Designing a Minibinder for a Streptococcus sanguinis Hydrolase

The target is an alpha/beta fold family hydrolase from Streptococcus sanguinis.

Target sequence: MKERIIKTKVGQLFVSYQTAEKIAVFLSGAGSLPTYENFLPVIRKLPKNWGYLTIDYPNAGQSPLENQENFVLDDLVQSIIEVLSHFKVLQYAVCAHSISGLVAVKIAESEPFCQGLILIEPTTYSVLYGELAQNPYPEFLSLQEKV

Starting binder: DFDFDDVDDDFDDDDNDAYVVVDDDDDDDFVVVVTKKKNKNGRKVIIVFIENVSDEITDIILLLLLFLLFGDDDDDVDLVPVLDDGDGSDFLFS

In silico complex, binder last:
């Protein structure tokens, strides 16, 4: 397992990774848990020739605590895309939990390298604007321009 | 200012590519929904929704990753036995 901190527009992001031609990208849900620990049960069972990449959001998990500048969701999405480009990830799927489903969808909308999404209990636009119009996750509220 | 009905244009679900694989006849385990959407490059992206996380979530994620990253064929054969609405997938929880 390799670790790196990537400086981006939205802050320093902690990344755990194993490089390969095809990579599983993991994005954790709300809360402060490191993404690697949250997905370790899956990562541990990956075939040894598979790659993975876990990204901790600004001020979450093992990302350094910083004075958070205001940024919108698109800034976060672009910063995550920048991380993927930094590791030269040309074929990947995104496995995203809960609120990270919005990030994953936006990645898939624009990125030709994204092969597909696995959204686990995702927070979607219908959840945000329908029956659960208020999303109480403090960490994600700072990421959304609509809140 | 807010026109809910106009927002649907960005997420062309009407492209006749949405697939729903639902194991909700039992309603007590998990629901997997598979859909395809066109992205801005005109390519179809497979999106899998999982609700009601279970003990098998790890194995399901691994199978889906295999399908998404190594199943470039049009045929979803490896995924169909897991995504069928068969009762056997929940049998392992007892």
């Amino acid at each position: 397992m390799k670790e790196r901190i990537i400086k981006t527009k939205v802050g320093q992001l902690f990344v755990s990774y194993q490089t390969a031609e095809k990579i599983a990208v993991f994005l954790s849900g709300a809360g402060s848990l490191p993404t690697y620990e949250n997905f370790l049960p899956v990562i541990r069972k990956l075939p040894k020739n598979w790659g993975y990449l876990t990204i901790d959001y600004p001020n979450a998990g093992q990302s350094p605590l910083e004075n958070q500048e205001n940024f919108v969701l698109d800034d976060l999405v672009q910063s995550i895309i920048e991380v993927l480009s930094h590791f030269k990830v040309l074929q990947y799927a995104v496995c995203a939990h809960s609120i990270s489903g919005l990030v994953a969808v936006k990645i898939a909308e624009s990125e030709p390298f994204c092969q597909g999404l696995i959204l686990i209990e995702p927070t979607t636009y219908s959840v945000l604007y329908g029956e659960l119009a208020q999303n109480p996750y403090p960490e994600f509220l700072s990421l959304q321009e609509k809140v | 200012d807010f026109d809910f009905d106009d927002v649907d244009d960005d997420f062309d679900d009407d492209d006749n590519d949405a697939y729903v694989v639902v194991d909700d006849d039992d309603d007590d385990d998990f629901v997997v929904v598979v859909t395809k959407k066109k992205n801005k490059n005109g390519r179809k992206v497979i999106i899998v929704f999982i609700e009601n996380v279970s003990d098998e979530i790890t194995d399901i994620i691994l199978l889906l990753l295999l399908f998404l990253l190594f199943g470039d064929d049009d045929d979803d054969v490896d995924l169909v036995p897991v995504l069928d609405d068969g009762d056997g997938s929940d049998f392992l929880f007892s």

All structures here are computer models, and the binding effects are predicted from them rather than measured.

The first design makes the binder swaps F4Y and L65E. F4 has no lasting target contact, while the helical L65 rests on the target's A24, W50 and I118. In the prediction, the pair appears detrimental to binding. No reliable pose emerges, plausibly because glutamate brings a charge into a hydrophobic patch. The starting binder remains the parent, the best design so far.

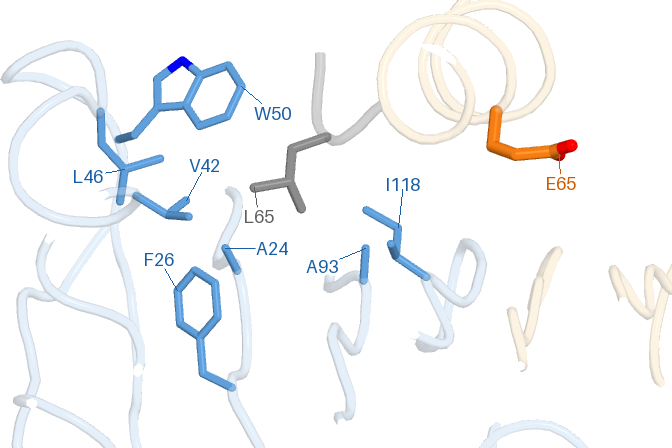
L65E is overlaid on the parent's pose near target A24, W50 and I118, with the old side chain gray, the new one orange and the target blue. These views use one predicted model apiece and draw its polar contacts as dashes; only those that persist from model to model count as bonds in the text.

Next come I47N, F49M and E51D, all in the binder strand that pairs with the target. I47 touches target L117 and L119, F49 touches L119 and P122, and E51 grazes E121 and P122. As for these swaps, the binder is predicted to end up binding worse, so they are dropped. The pose is uncertain, but polar asparagine is probably a poor partner for leucines.

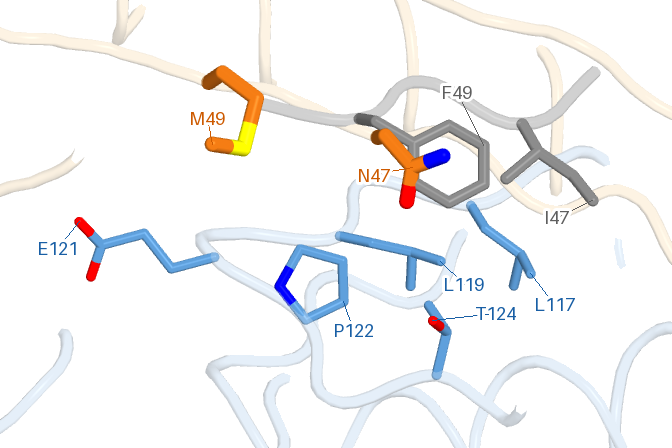
I47N and F49M are overlaid on the parent's pose beside target L117, L119 and P122.

I46V and I47V shorten that strand's side chains. I46 shares a backbone hydrogen bond with target L117, and I47 lies against L117 and L119. The predicted outcome is no change in affinity, and the parent stays. Both valines keep those contacts in a shifted pose, suggesting that a smaller branched hydrophobe suffices.

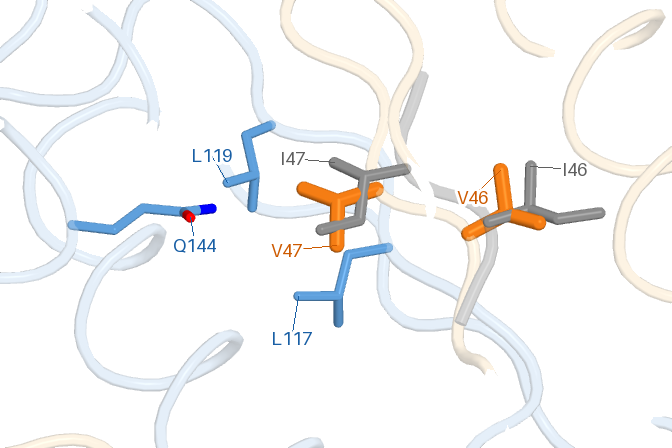
I46V and I47V are shown with target L117, L119 and Q144.

F4A and F11D remove aromatic rings. F4 is free of the target, while F11, in a loop, leans on target E109. The modelled hold is neither tighter nor looser, and neither swap is kept. Neither new residue makes a lasting contact, so the touch from F11 seems dispensable.

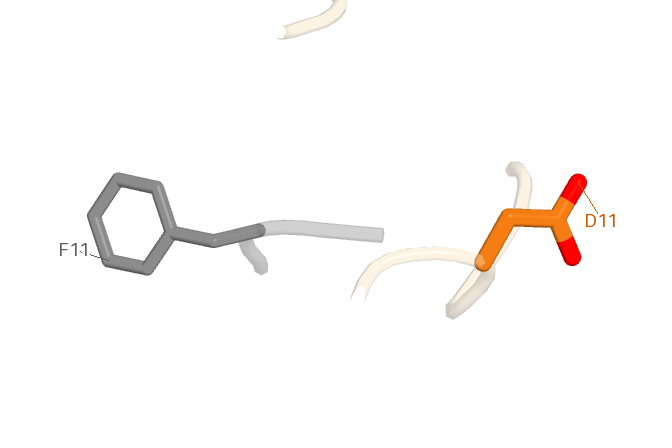
F11D is shown with the parent overlaid on the new pose and no target residue close enough to draw.

Now take I61F and L69A. The helical I61 meets target V42, C95 and I120. The loop residue L69 touches target K22, Y92, A93 and Q115, and its backbone hydrogen-bonds to K22. Against the parent, the pair greatly lowers predicted affinity and is discarded. With no dependable pose, we can only suspect that phenylalanine crowds its site or that alanine leaves a gap.

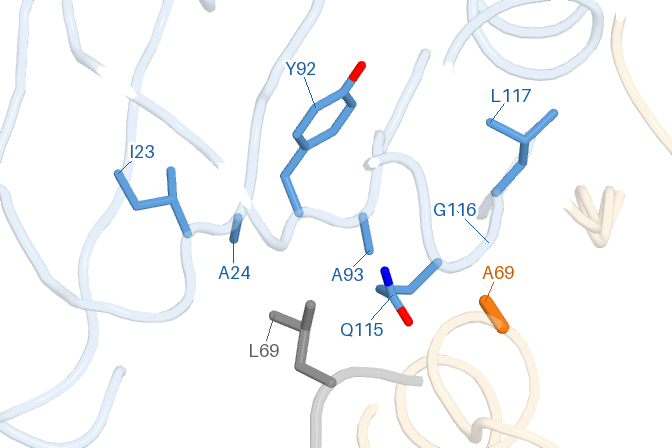
L69A is overlaid on the parent's pose near target Y92, A93 and Q115.

Another design combines V45N, where the binder's strand brushes target A108 and G116, with L69V in the same loop site. The pair appears strongly detrimental to predicted binding and is dropped. Again the model finds no trustworthy pose. Asparagine favors strands less than valine does, but the swaps cannot be judged separately.

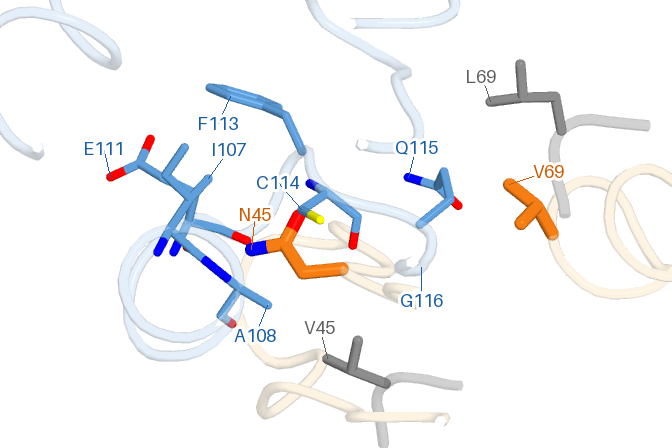
V45N and L69V are overlaid on the parent's pose, with target A108, Q115 and G116 drawn.

L62I and L65F alter the binder's helix. L62 touches target V42, K45 and L46, and L65 touches A24, W50 and I118. With these swaps the binder is predicted to bind better, and this design becomes the parent. In the adjusted pose, I62 retains only V42 and F65 only I118, so the contacts do not explain the gain. Unlike glutamate, phenylalanine does keep position 65 hydrophobic.

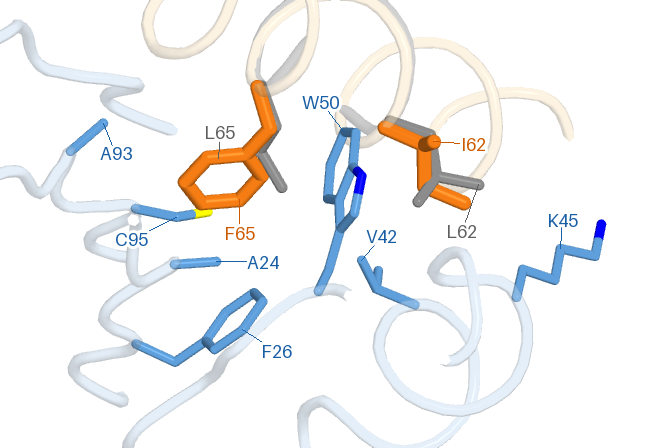
L62I and L65F are shown near target A24, F26, V42 and W50.

I46V returns, now with E51I. I46 pairs with the backbone of target L117, and E51 lies against target E121. The prediction is unchanged affinity, so the parent stands. The pose moves, V46 keeps the backbone bond, and I51 only skims E121. Removing an acid beside another acid brings no evident reward.

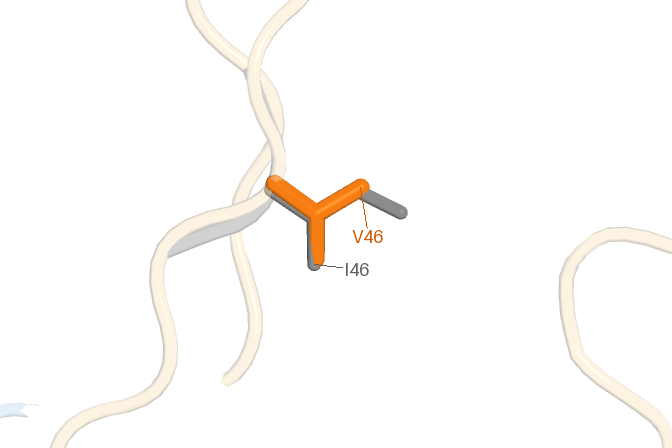
I46V is shown with no target residue near enough to draw.

K40N and F70Y both fall in binder loops. K40 rests on target E109 and pairs with its backbone, while F70 touches target K22 and W50. The computed hold is about as tight as before, and the swaps are left behind. N40 adds a hydrogen bond to the E109 backbone and Y70 keeps the same partners, so the old roles seem preserved despite a shift in pose.

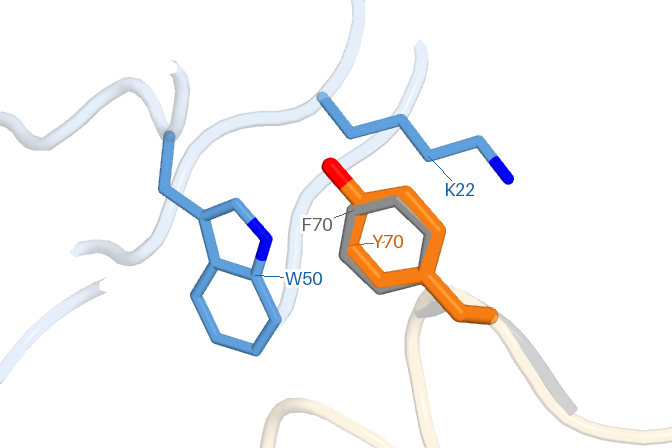
F70Y is shown beside target K22 and W50.

Consider N41Q, V48F and D59E. N41 hydrogen-bonds to the backbone of target S110 and touches P112, V48 pairs with the backbones of L117 and L119, and D59 has no persistent partner. Together they keep predicted affinity at the parent's level and are not retained. The old bonds survive a change of pose, F48 reaches target I118, and E59 reaches P41 and V42. Extra contacts evidently need not add affinity.

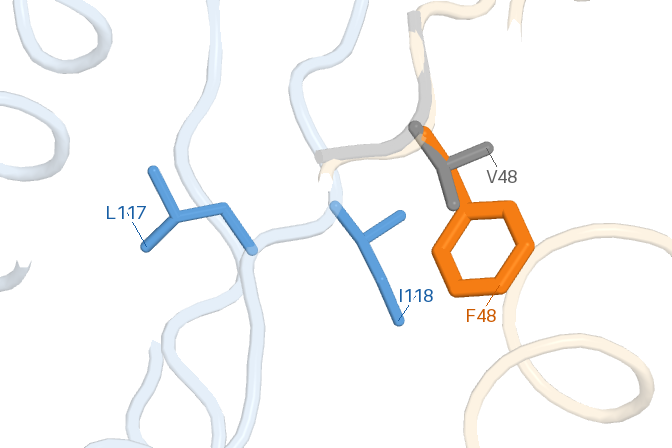
V48F is shown with target L117 and I118.

K37M and F49I sit on different binder strands. K37 has no stable contact, and F49 touches target P122. The pair appears beneficial to predicted binding and is carried forward. M37 now lies on target V105, A108 and E109, while I49 reaches L119, P122, Y125 and L128. Binder N41 loses its bond to target S110 as the pose shifts. Broader hydrophobic packing is the likely gain, though either swap could supply it.

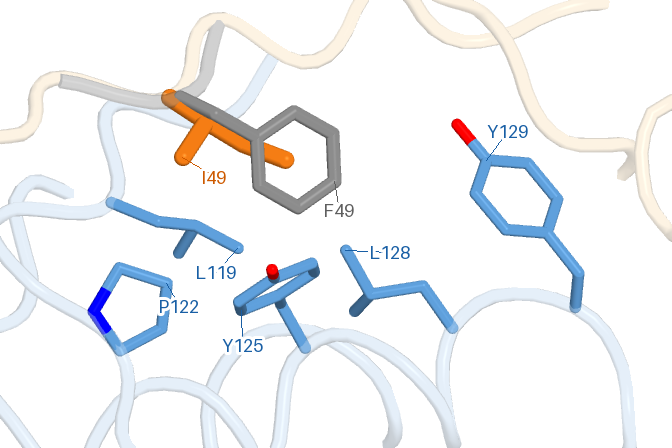
F49I is shown among target L119, P122, Y125 and L128.

V48F is tried again, with T58P. V48 pairs with the backbones of target L117 and L119, and T58 touches P41 and V42. Here the binder is expected to bind better, making this the new parent. The pose adjusts, F48 keeps the pairing, P58 adds target K45, and binder I50 meets target I120. Proline may steady the start of the helix, but its effect is not isolated.

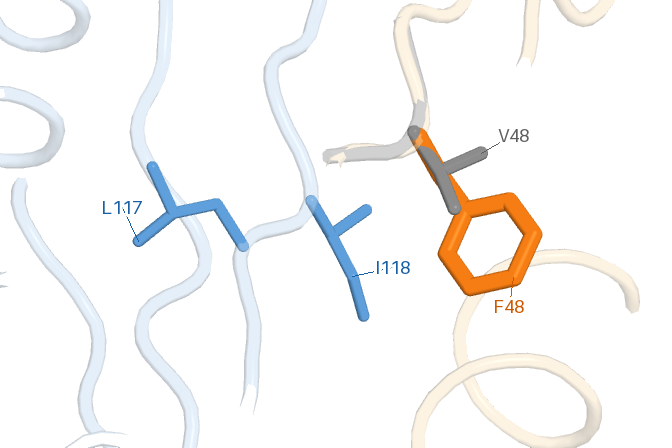
V48F is shown next to target L117 and I118.

N52G, L68I and L69E all change binder loops. N52 grazes target E121, L68 touches A93, G116 and I118, and L69 still contacts K22, Y92, A93 and Q115. The predicted outcome is a gain of affinity, and all three are kept. G52 still grazes E121, I68 trades A93 for Q115, and E69 only brushes Q115. Binder L66 and F70 gain target P47 and Q91, respectively, although binder E51 nears the like-charged E121. Repacking may explain the gain, and leucine at 69 is not essential in this setting.

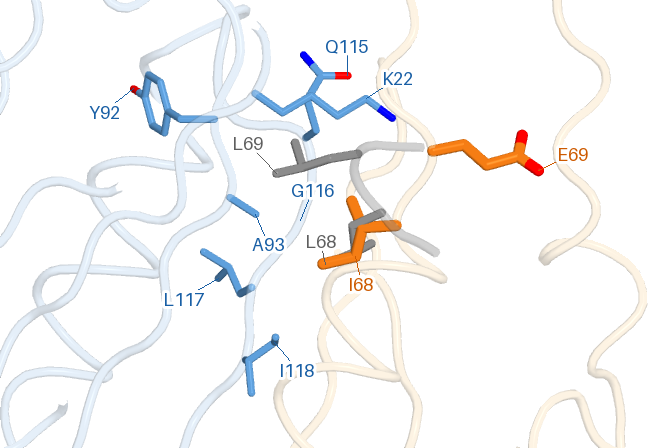
L68I and L69E are shown near target K22, Q115, G116 and I118.

N41Q and V53S alter loop residues that just reach target P112 and E121, respectively. The predicted hold neither tightens nor loosens, so the parent is unchanged. In a shifted pose, Q41 skims target S110 and P112, and S53 has no lasting contact. Both positions seem peripheral.

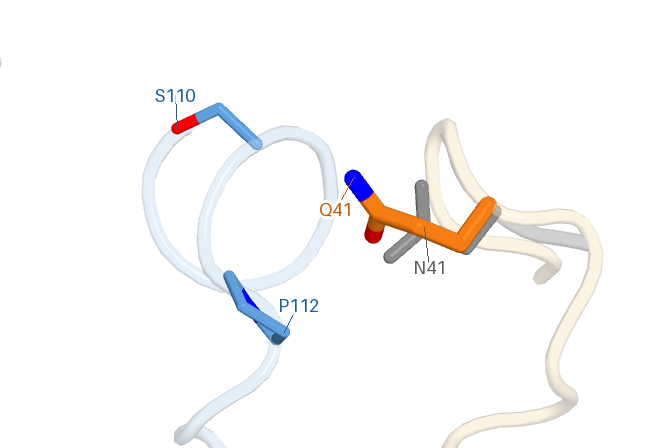
N41Q is shown beside target S110 and P112.

D6S, V45I and D59Y come together. D6 makes no steady contact, V45 rests on target G116, and D59 forms a salt bridge with target K45. Relative to the parent, predicted affinity stays at baseline, and the swaps are not adopted. S6 stays free, I45 adds target Q115, and Y59 touches K45 without the salt bridge. That bridge is either minor or offset by new contacts.

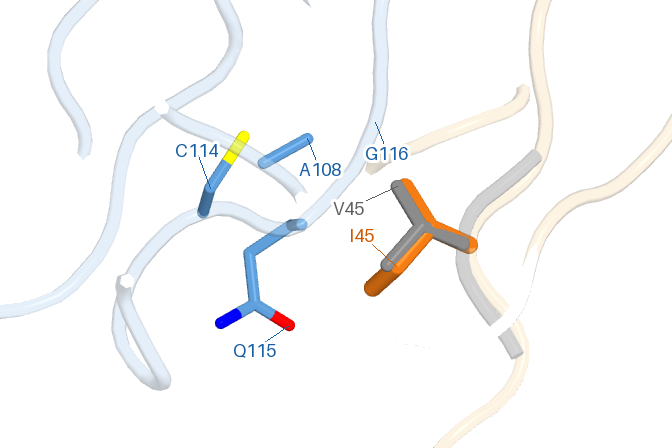
V45I is shown with target A108, Q115 and G116.

The best design carries K37M, V48F, F49I, N52G, T58P, L62I, L65F, L68I and L69E. It has a confidently modelled interface and is predicted to bind far better than the start.

Final binder: DFDFDDVDDDFDDDDNDAYVVVDDDDDDDFVVVVTKMKNKNGRKVIIFIIEGVSDEIPDIIILLFLFIEFGDDDDDVDLVPVLDDGDGSDFLFS

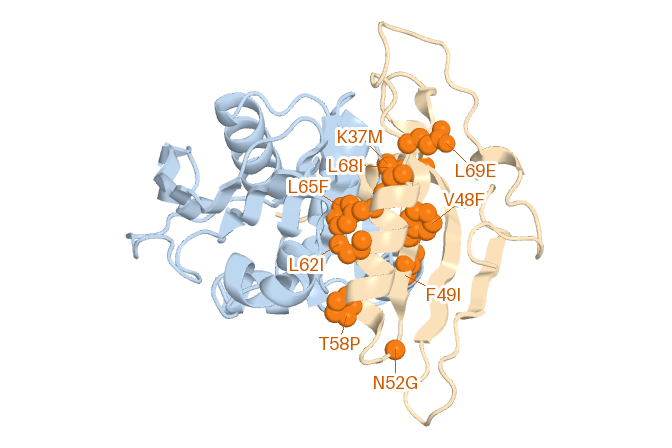
The final complex has the target pale blue, the binder pale orange and the changed side chains as orange spheres.

The predictions favor a binder strand whose positions 46, 48 and 50 pair with the backbone of target L117, L119 and E121, with branched hydrophobes at 47 and 49 covering L117, L119 and P122. They also favor a hydrophobic helix face. Binder I61 and I62 meet target V42, while F65 ends up among A24, F26, W50, A93, C95 and I118. On the flanks, the favored design has methionine at 37 against target V105 and A108, proline at 58 against P41, isoleucine at 68 against I118, and an aromatic ring at 70 against K22 and W50.

Binder positions 4, 6, 11, 41, 53 and 59 appear tolerant. The swaps to be wary of put polar or charged groups at 45, 47 or 65, a bulky ring at 61, or a small hydrophobe at 69, though each was tried only alongside other changes.